# Mutating a nanobody against Flavobacterium phosphoglycerate mutase

A glutamate projects from a helix of the target, phosphoglycerate mutase from Flavobacterium, and the starting nanobody meets it with a mix of hydrogen bonding, charge pairing and nonpolar packing. All structures and binding changes described here are computed predictions, unconfirmed by experiment.

Target sequence: MTITSAQDTYTTIYLIRHAEKADTSADTHLSEAGKERAVRWMEYLVANRIQAIYTTPYNRTRETAQPLADALNMKPIEYSPRDMDLAAIIKKHENSAVLIVGHSNTIPGYINRLTGKDEYSDIPEDEFGRLYMVNVENGKVIDIQIEEL

Starting nanobody: QVQLQESGGGLVQAGGSLRLSCAASGSLSNVLIMGWYRQAPGKEREFVAGITSNGSTFYADSVKGRFTISRDNAKNTVYLQMNSLKPEDTAVYYCAVLKASGGVPRRNIGRVYRYWGQGTQVTVSS

Backbone model:
């Protein structure tokens, strides 16, 4: 068995909720505040070696990612909220970083499933500036940080 | 480290046009984005337009279709063509450069440094 691909690897997963919504419709766009926050996410993350951006198939998540995607010249990869598996993401993106844009009731669950611990509850519905940063070394989560934008 | 010199501001009647220029000099390695922000009296500085090192452009919704950002890489100069100006566009316009620190980010955590010019006043009269 060859061990070269997993040895001495470091992956960072950035996870955010979509930015502020324009209204309560099923596939709403971002509000003006949400569009401004999307630009602030781009400014905050553009230097972080992000090599892939994942969004759900909703306007609000796509639009949250779009300024960063433009700045990095990337096309976001679509995922189903029920199918996200952070362990698979780690394996696919060794020695790099990814951004996952999701929802208040999915992002914390992805992290809990990865760690096997029930540590993080749903993101409060009025919170749009929270960044989860999951650092993985050689396949093991070594650190989880939360920052507010 | 990075010096930014804006020019092209002034007084214009509503419906008119101005072209802003920003010449960048100094340490220009690892520039990710050059762009324009503006600050109207009593308001926070807000994003207007950006252009990436590979030439992709993006704009605040309030200026889309009226403003065009462009770049001359040989001169390290970015331009903002402002058409169909409105009194609401009155502000000090700042050139900005967003630059990454050199090298590979530690634990993929990069630092973004922002550099600002001194600003140029744009006043749109009704």
């Amino acid at each position: 068995m060859t061990i070269t691909s997993a040895q001495d690897t470091y992956t960072t997963i950035y996870l955010i909720r979509h930015a502020e919504k324009a209204d309560t419709s099923a596939d709403t766009h971002l509000s003006e505040a949400g569009k401004e926050r999307a630009v602030r996410w781009m400014e905050y993350l553009v230097a972080n070696r992000i090599q892939a951006i994942y969004t759900t198939p909703y306007n609000r998540t796509r639009e949250t990612a779009q300024p960063l995607a433009d700045a990095l010249n990337m096309k976001p990869i679509e995922y189903s909220p029920r199918d996200m598996d952070l362990a698979a993401i780690i394996k696919k993106h060794e020695n790099s970083a990814v951004l996952i844009v999701g929802h208040s009731n999915t992002i914390p669950g992805y992290i809990n499933r990865l760690t096997g611990k029930d540590e993080y509850s749903d993101i409060p519905e009025d919170e749009f500036g929270r960044l989860y940063m999951v650092n993985v070394e050689n396949g093991k989560v070594i650190d989880i940080q939360i920052e507010e934008l | 480290q990075v010096q930014l010199q804006e020019s092209g501001g002034g007084l214009v009647q509503a419906g008119g046009s101005l072209r802003l220029s920003c010449a960048a000099s100094g340490s220009l390695s690892n520039v990710l984005i050059m762009g324009w922000y503006r600050q109207a009296p009593g308001k926070e500085r807000e994003f207007v337009a950006g252009i990436t090192s590979n030439g992709s452009t993006f704009y605040a919704d309030s200026v889309k279709g009226r403003f065009t950002i462009s770049r001359d890489n040989a001169k390290n100069t970015v331009y903002l063509q402002m058409n169909s100006l409105k009194p609401e566009d009155t502000a000090v316009y700042y050139c900005a450069v967003l630059k990454a620190s050199g090298g590979v980010p530690r634990r993929n955590i990069g630092r973004v440094y922002r550099y600002w010019g001194q600003g140029t006043q744009v006043t749109v009269s009704s």

Numbering runs sequentially along each chain, following no antibody scheme. The glutamate is Glu43, engaged by the binder's Tyr37, Leu98 and Arg114. Nearby, the target's Val39, Met42, Val46 and Ala47 offer a nonpolar surface, while the binder's long CDR3 loop reaches a strand bearing the target's Tyr10, Thr12 and Tyr14. Each variant is compared with its parent, the best design so far.

## Variant 1: tyrosine in place of Leu98

Tyrosine in place of Leu98 is predicted to destabilize the complex severely. In the parent, this CDR3 leucine rests against the target's Glu43. The variant has no reliable pose, so its contacts are unknown, but a rigid ring may crowd the glutamate and its partners.

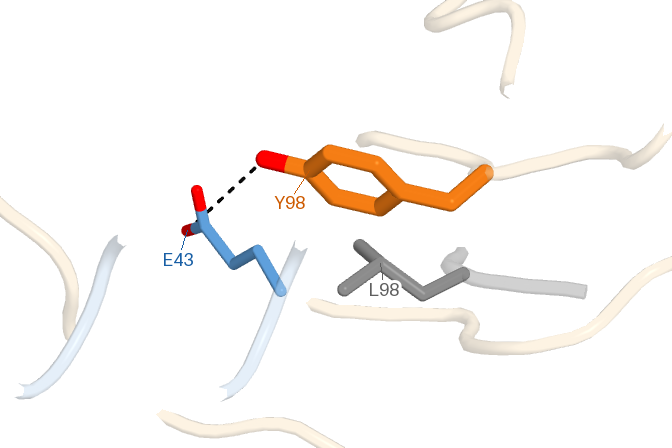
Tyrosine in place of Leu98 beside the target's Glu43, with the old side chain gray, the new one orange and the target residue blue. In every panel, a dashed line is a polar contact in that particular model; the discussion ignores those that don't recur across predictions.

## Variant 2: tyrosines in place of Ile33 and Leu98, phenylalanine in place of Asn108

With these three aromatic mutations, the modelled interface deteriorates sharply. The parent's Ile33, in CDR1, lies against the target's Met42, and its Asn108, in CDR3, hydrogen-bonds with the target's Thr12, Tyr14, Arg49 and Ser96. No dependable arrangement emerges for the variant. Tyrosine at 98 is damaging alone, so the other mutations cannot be judged.

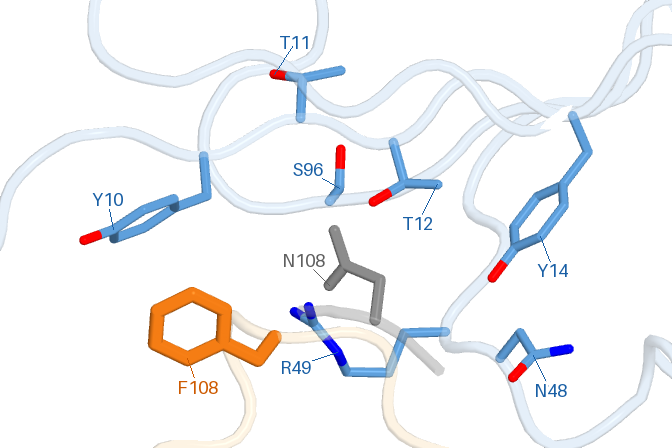
Phenylalanine in place of Asn108, with target residues including Thr12, Tyr14, Arg49 and Ser96.

## Variant 3: tryptophan in place of Ala100, leucine in place of Arg107, lysine in place of Asn108

Together, these CDR3 mutations are predicted to destabilize the complex greatly. Ala100 only grazes the target's Ala47, whereas Arg107 packs against and hydrogen-bonds to the target's Tyr10. Leucine cannot make that side-chain bond, and lysine lacks asparagine's accepting oxygen. Either loss might matter, but the variant cannot be placed with confidence and no mutation is isolated.

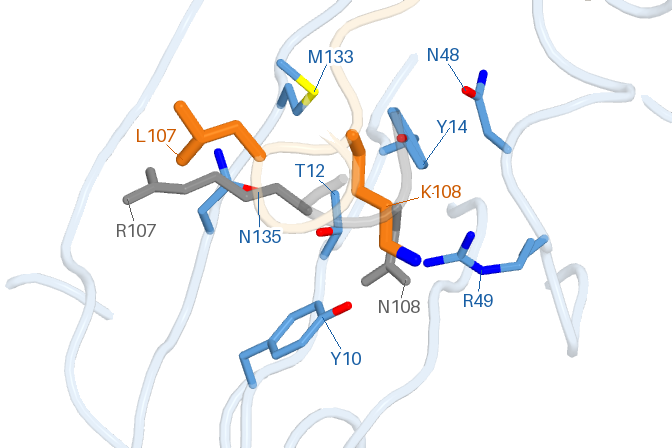
Lysine in place of Asn108 and leucine in place of Arg107, with the target's Tyr10, Thr12, Tyr14 and Arg49.

## Variant 4: tryptophan in place of Asn108

The modelled interface deteriorates steeply with tryptophan alone in place of Asn108. A small amide bonded to the target's Thr12 and Arg49 gives way to a bulky indole, and the binding geometry becomes uncertain. This part of the loop plausibly has too little room for it.

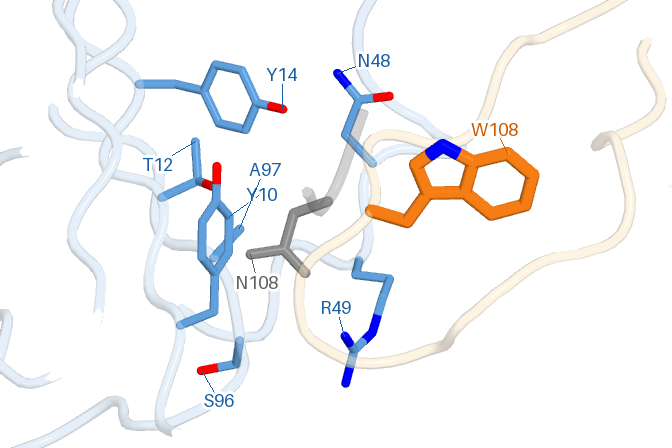
Tryptophan in place of Asn108, laid onto the parent's pose near the target's Thr12, Tyr14, Arg49 and Ser96.

## Variant 5: tryptophan in place of Leu32

Putting tryptophan in place of Leu32 is predicted to destabilize the complex strongly. This CDR1 leucine covers the target's Val46 and Ala47. Tryptophan is also hydrophobic, so size or shape is the likelier problem, although there is no trustworthy pose to check.

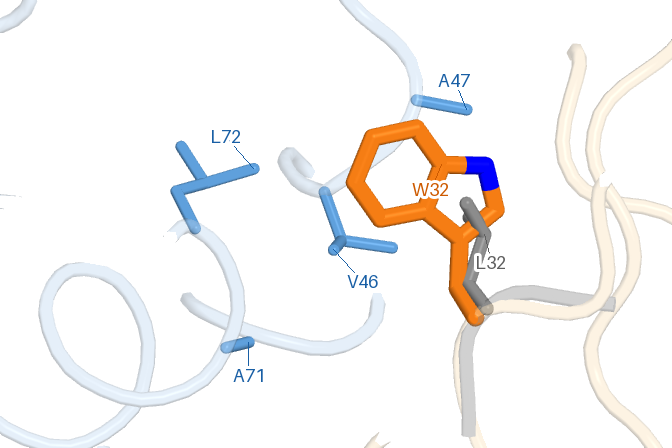
Tryptophan in place of Leu32, with the target's Val46, Ala47, Ala71 and Leu72.

## Variant 6: tryptophan in place of Val104, methionine in place of Pro105, tyrosine in place of Asn108

Under these three CDR3 mutations, the modelled interface deteriorates. The parent's Val104 and Pro105 lean on the target's Arg49; the contacts of their replacements are unresolved. Added bulk or the loss of proline's backbone restraint could be responsible, and the effects cannot be separated.

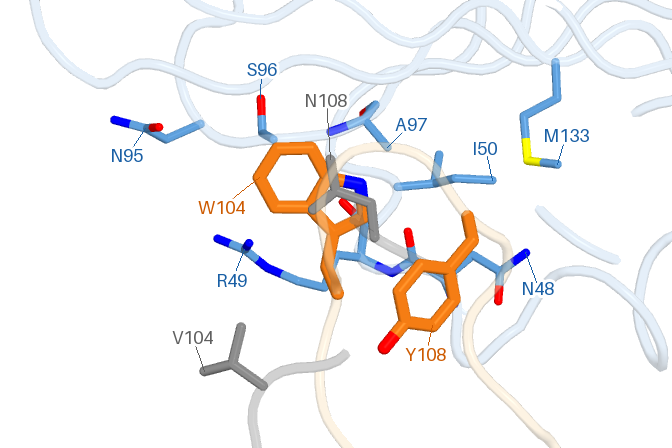
Tyrosine in place of Asn108 and tryptophan in place of Val104, laid onto the parent's pose near the target's Asn48, Arg49 and Ser96.

## Variant 7: tyrosine in place of Phe58

A large destabilization is predicted for tyrosine in place of Phe58. The CDR2 phenylalanine sits against the target's Met42, and merely adding a hydroxyl leaves the nanobody without a convincing placement. Burying a polar group without a partner is one possible cost. The starting design remains the parent.

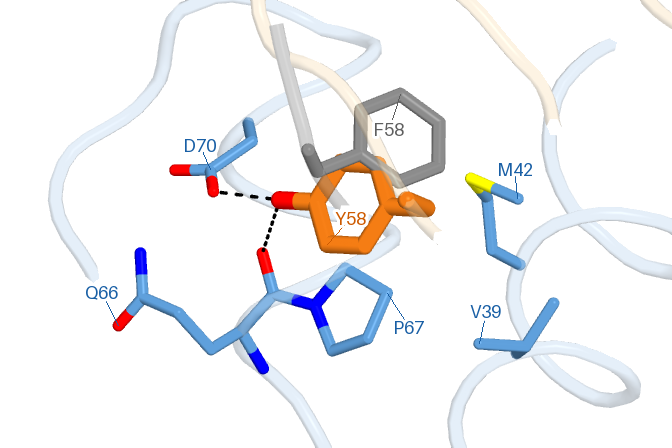
Tyrosine in place of Phe58, with the target's Val39, Met42, Pro67 and Asp70.

## Variant 8: asparagine in place of Ser56

With asparagine in place of Ser56, the modelled interface improves. The CDR2 serine scarcely reaches the target's Asp70 and Asn73, whereas asparagine packs against Asn73. A slightly longer polar side chain seems to suit this polar edge of the site. The mutation is carried forward.

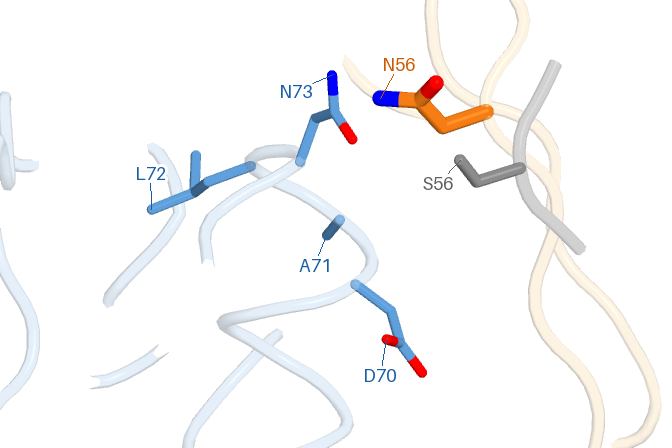
Asparagine in place of Ser56, with the target's Asp70, Ala71, Leu72 and Asn73.

## Variant 9: tyrosine in place of Leu98

Tyrosine in place of Leu98, now on the Asn56 parent, is again predicted to destabilize the complex severely. Leucine's contact with the target's Glu43 gives way to an undefined pose. The same result in both backgrounds suggests a local problem of fit.

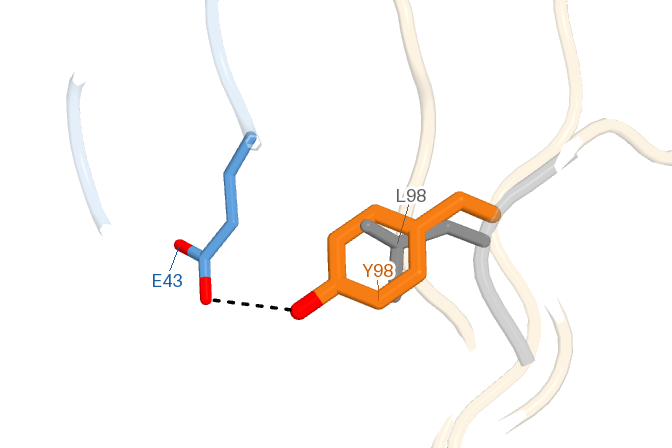
Tyrosine in place of Leu98, with the target's Glu43.

## Variant 10: serine in place of Ile109

Serine in place of Ile109 leaves predicted stability essentially unchanged. The CDR3 isoleucine only brushes the target's Tyr14 and Asn48, and serine does likewise, also skimming Ala47. There is apparently little packing to lose. The parent is retained.

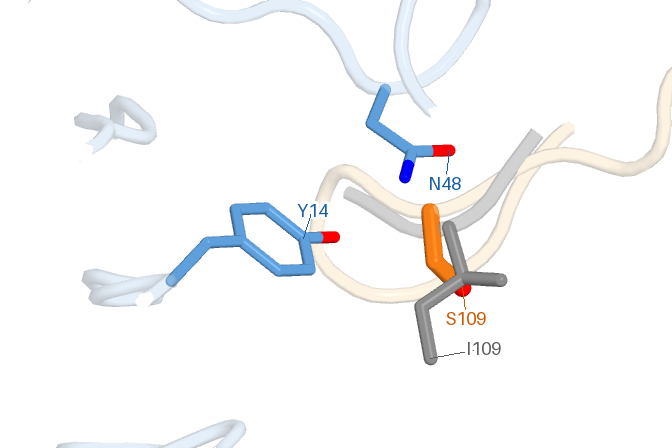
Serine in place of Ile109, with the target's Tyr14 and Asn48.

## Variant 11: asparagine in place of Arg114

The modelled interface holds about level with asparagine in place of Arg114. This CDR3 position loses its salt bridge to the target's Glu43, keeping only a faint contact. Elsewhere, hydrogen bonds appear between the binder's Asn56 and the target's Asp70 backbone, and between the binder's Arg107 backbone and the target's Tyr10. These may compensate, or the bridge may contribute little. Arg114 stays.

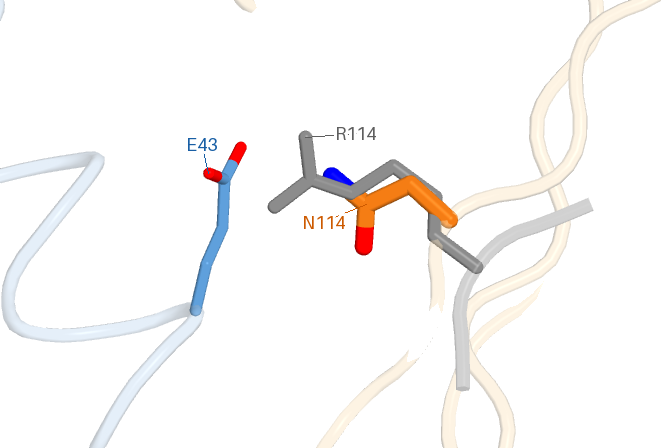
Asparagine in place of Arg114, with the target's Glu43.

## Variant 12: proline in place of Ile109

Proline in place of Ile109 is predicted to stabilize the complex. Where isoleucine hardly engages, proline nestles against the target's Tyr44, Met133 and Glu147. Its ring restricts the backbone and may shape CDR3 to fit this partly nonpolar patch, which serine would not do.

Neighbouring binder residues adjust: Val104 settles against the target's Arg49, and Arg106 takes over packing on the target's Tyr10 from Arg107, which gains a backbone hydrogen bond there. This variant becomes the parent.

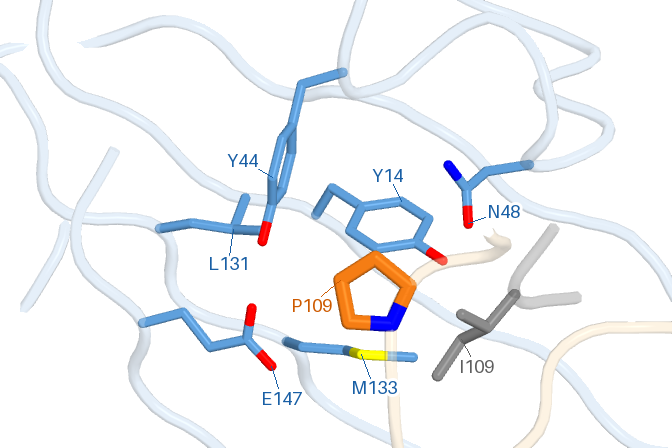
Proline in place of Ile109, with the target's Tyr14, Tyr44, Met133 and Glu147.

## Variant 13: leucine in place of Val112

With leucine in place of Val112, the modelled interface deteriorates. The CDR3 valine lightly touches the target's Glu43, Val46 and Ala47. Leucine packs against Glu43, but the binder's Tyr37, Leu32 and Val104 lose their packing on the target's Glu43, Val46 and Arg49, respectively. Although the binder's Ile33 and Arg107 gain contacts, the longer side chain may unsettle more than it adds. The mutation is dropped.

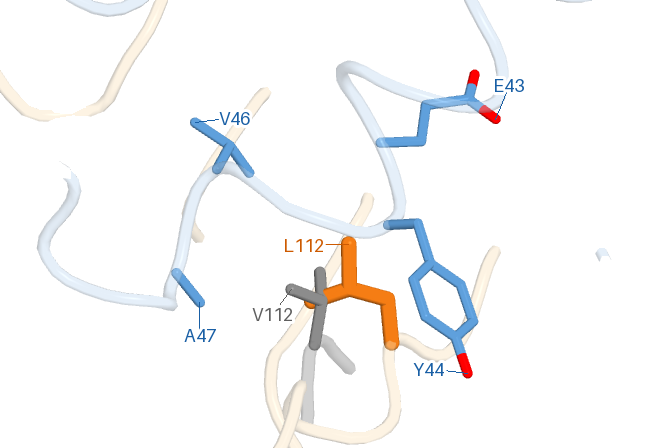
Leucine in place of Val112, with the target's Glu43, Tyr44, Val46 and Ala47.

## Variant 14: glycine in place of Asn108

Glycine in place of Asn108 is predicted to be roughly neutral. In this parent, Asn108 no longer makes its original hydrogen bonds and merely skims the target's Met133 and Glu147; glycine's contacts are similarly faint. The binder's Arg107 trades its backbone bond to the target's Tyr10 for a salt bridge with Glu137 and packing on Ile142, while the binder's Leu32 leaves the target's Val46. Gains and losses may cancel, and the parent stands.

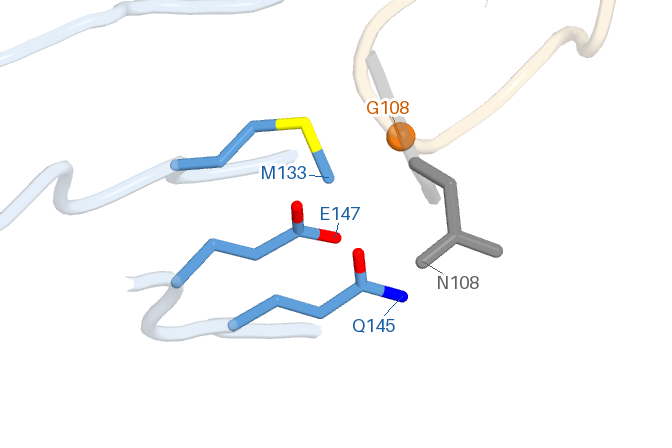
Glycine in place of Asn108, with the target's Met133, Gln145 and Glu147.

## Variant 15: proline in place of Gly103, glycine in place of Asn108, threonine in place of Val112

The modelled interface improves with these three CDR3 mutations, and all are kept. Threonine is about valine's size but carries a hydroxyl, and it hydrogen-bonds to the backbone of the target's Glu43. Pro103 has no persistent contact, where glycine grazes the target's Arg49, and Gly108 touches the target only lightly.

The binder's Ile33 and Arg107 gain packing on the target's Met42 and Asn135, while its Leu32 and Tyr37 lose packing on Val46 and Glu43. The new hydrogen bond is a plausible explanation, but altered loop flexibility could also contribute, so the credit belongs to the combination.

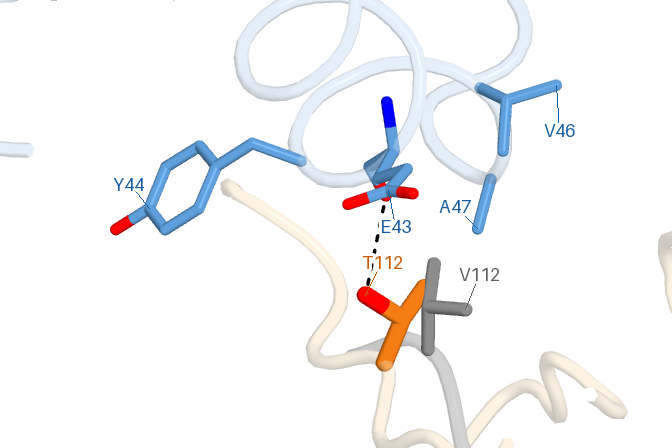
Threonine in place of Val112, with the target's Glu43, Tyr44, Val46 and Ala47.

## The resulting design

Variant 15 is the best overall, carrying Asn56, Pro103, Gly108, Pro109 and Thr112. Its modelled interface is greatly improved over the start, though predicted with only moderate confidence.

Final nanobody: QVQLQESGGGLVQAGGSLRLSCAASGSLSNVLIMGWYRQAPGKEREFVAGITSNGNTFYADSVKGRFTISRDNAKNTVYLQMNSLKPEDTAVYYCAVLKASGPVPRRGPGRTYRYWGQGTQVTVSS

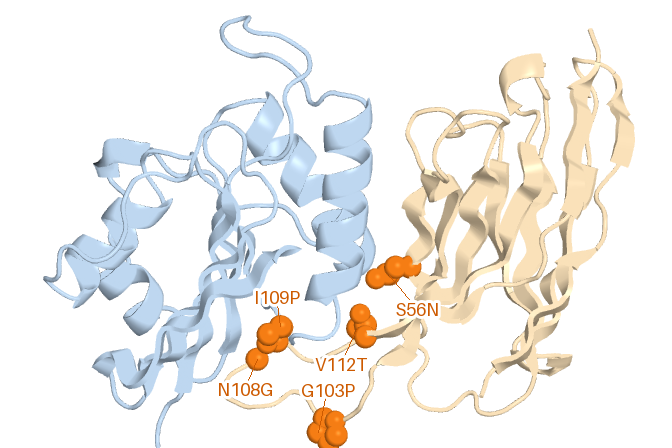
The whole final complex, with the target pale blue, the binder pale orange and side chains that differ from the start as orange spheres.

## What this target wants from a binder

The predictions favor nonpolar side chains over the target's helical surface: the binder's Leu32 on Ala47, Ile33 on Met42 and Val46, Phe47 on Val39, and Phe58 on Met42 and Ala71. Around the target's Glu43, they favor leucine at binder position 98 alongside hydrogen-bond donors, Tyr37 and the compact Thr112. The salt bridge from Arg114 appears replaceable.

At one edge, the favored design uses a short amide, Asn56, to reach the backbone of the target's Ala71. In CDR3, it seats Pro109 against the target's Tyr14, Tyr44, Met133 and Glu147. Beside it, the Gly110 backbone bonds to the target's Asn48, and Arg111 pairs with the target's Tyr44 and Glu147.

The predictions disfavor tryptophan at binder positions 32 and 108, tyrosine at 58 and 98, and leucine at 112, at least in the parents tested. Overall, they favor compact side chains, well-placed polar groups and a suitably shaped loop over added aromatic bulk.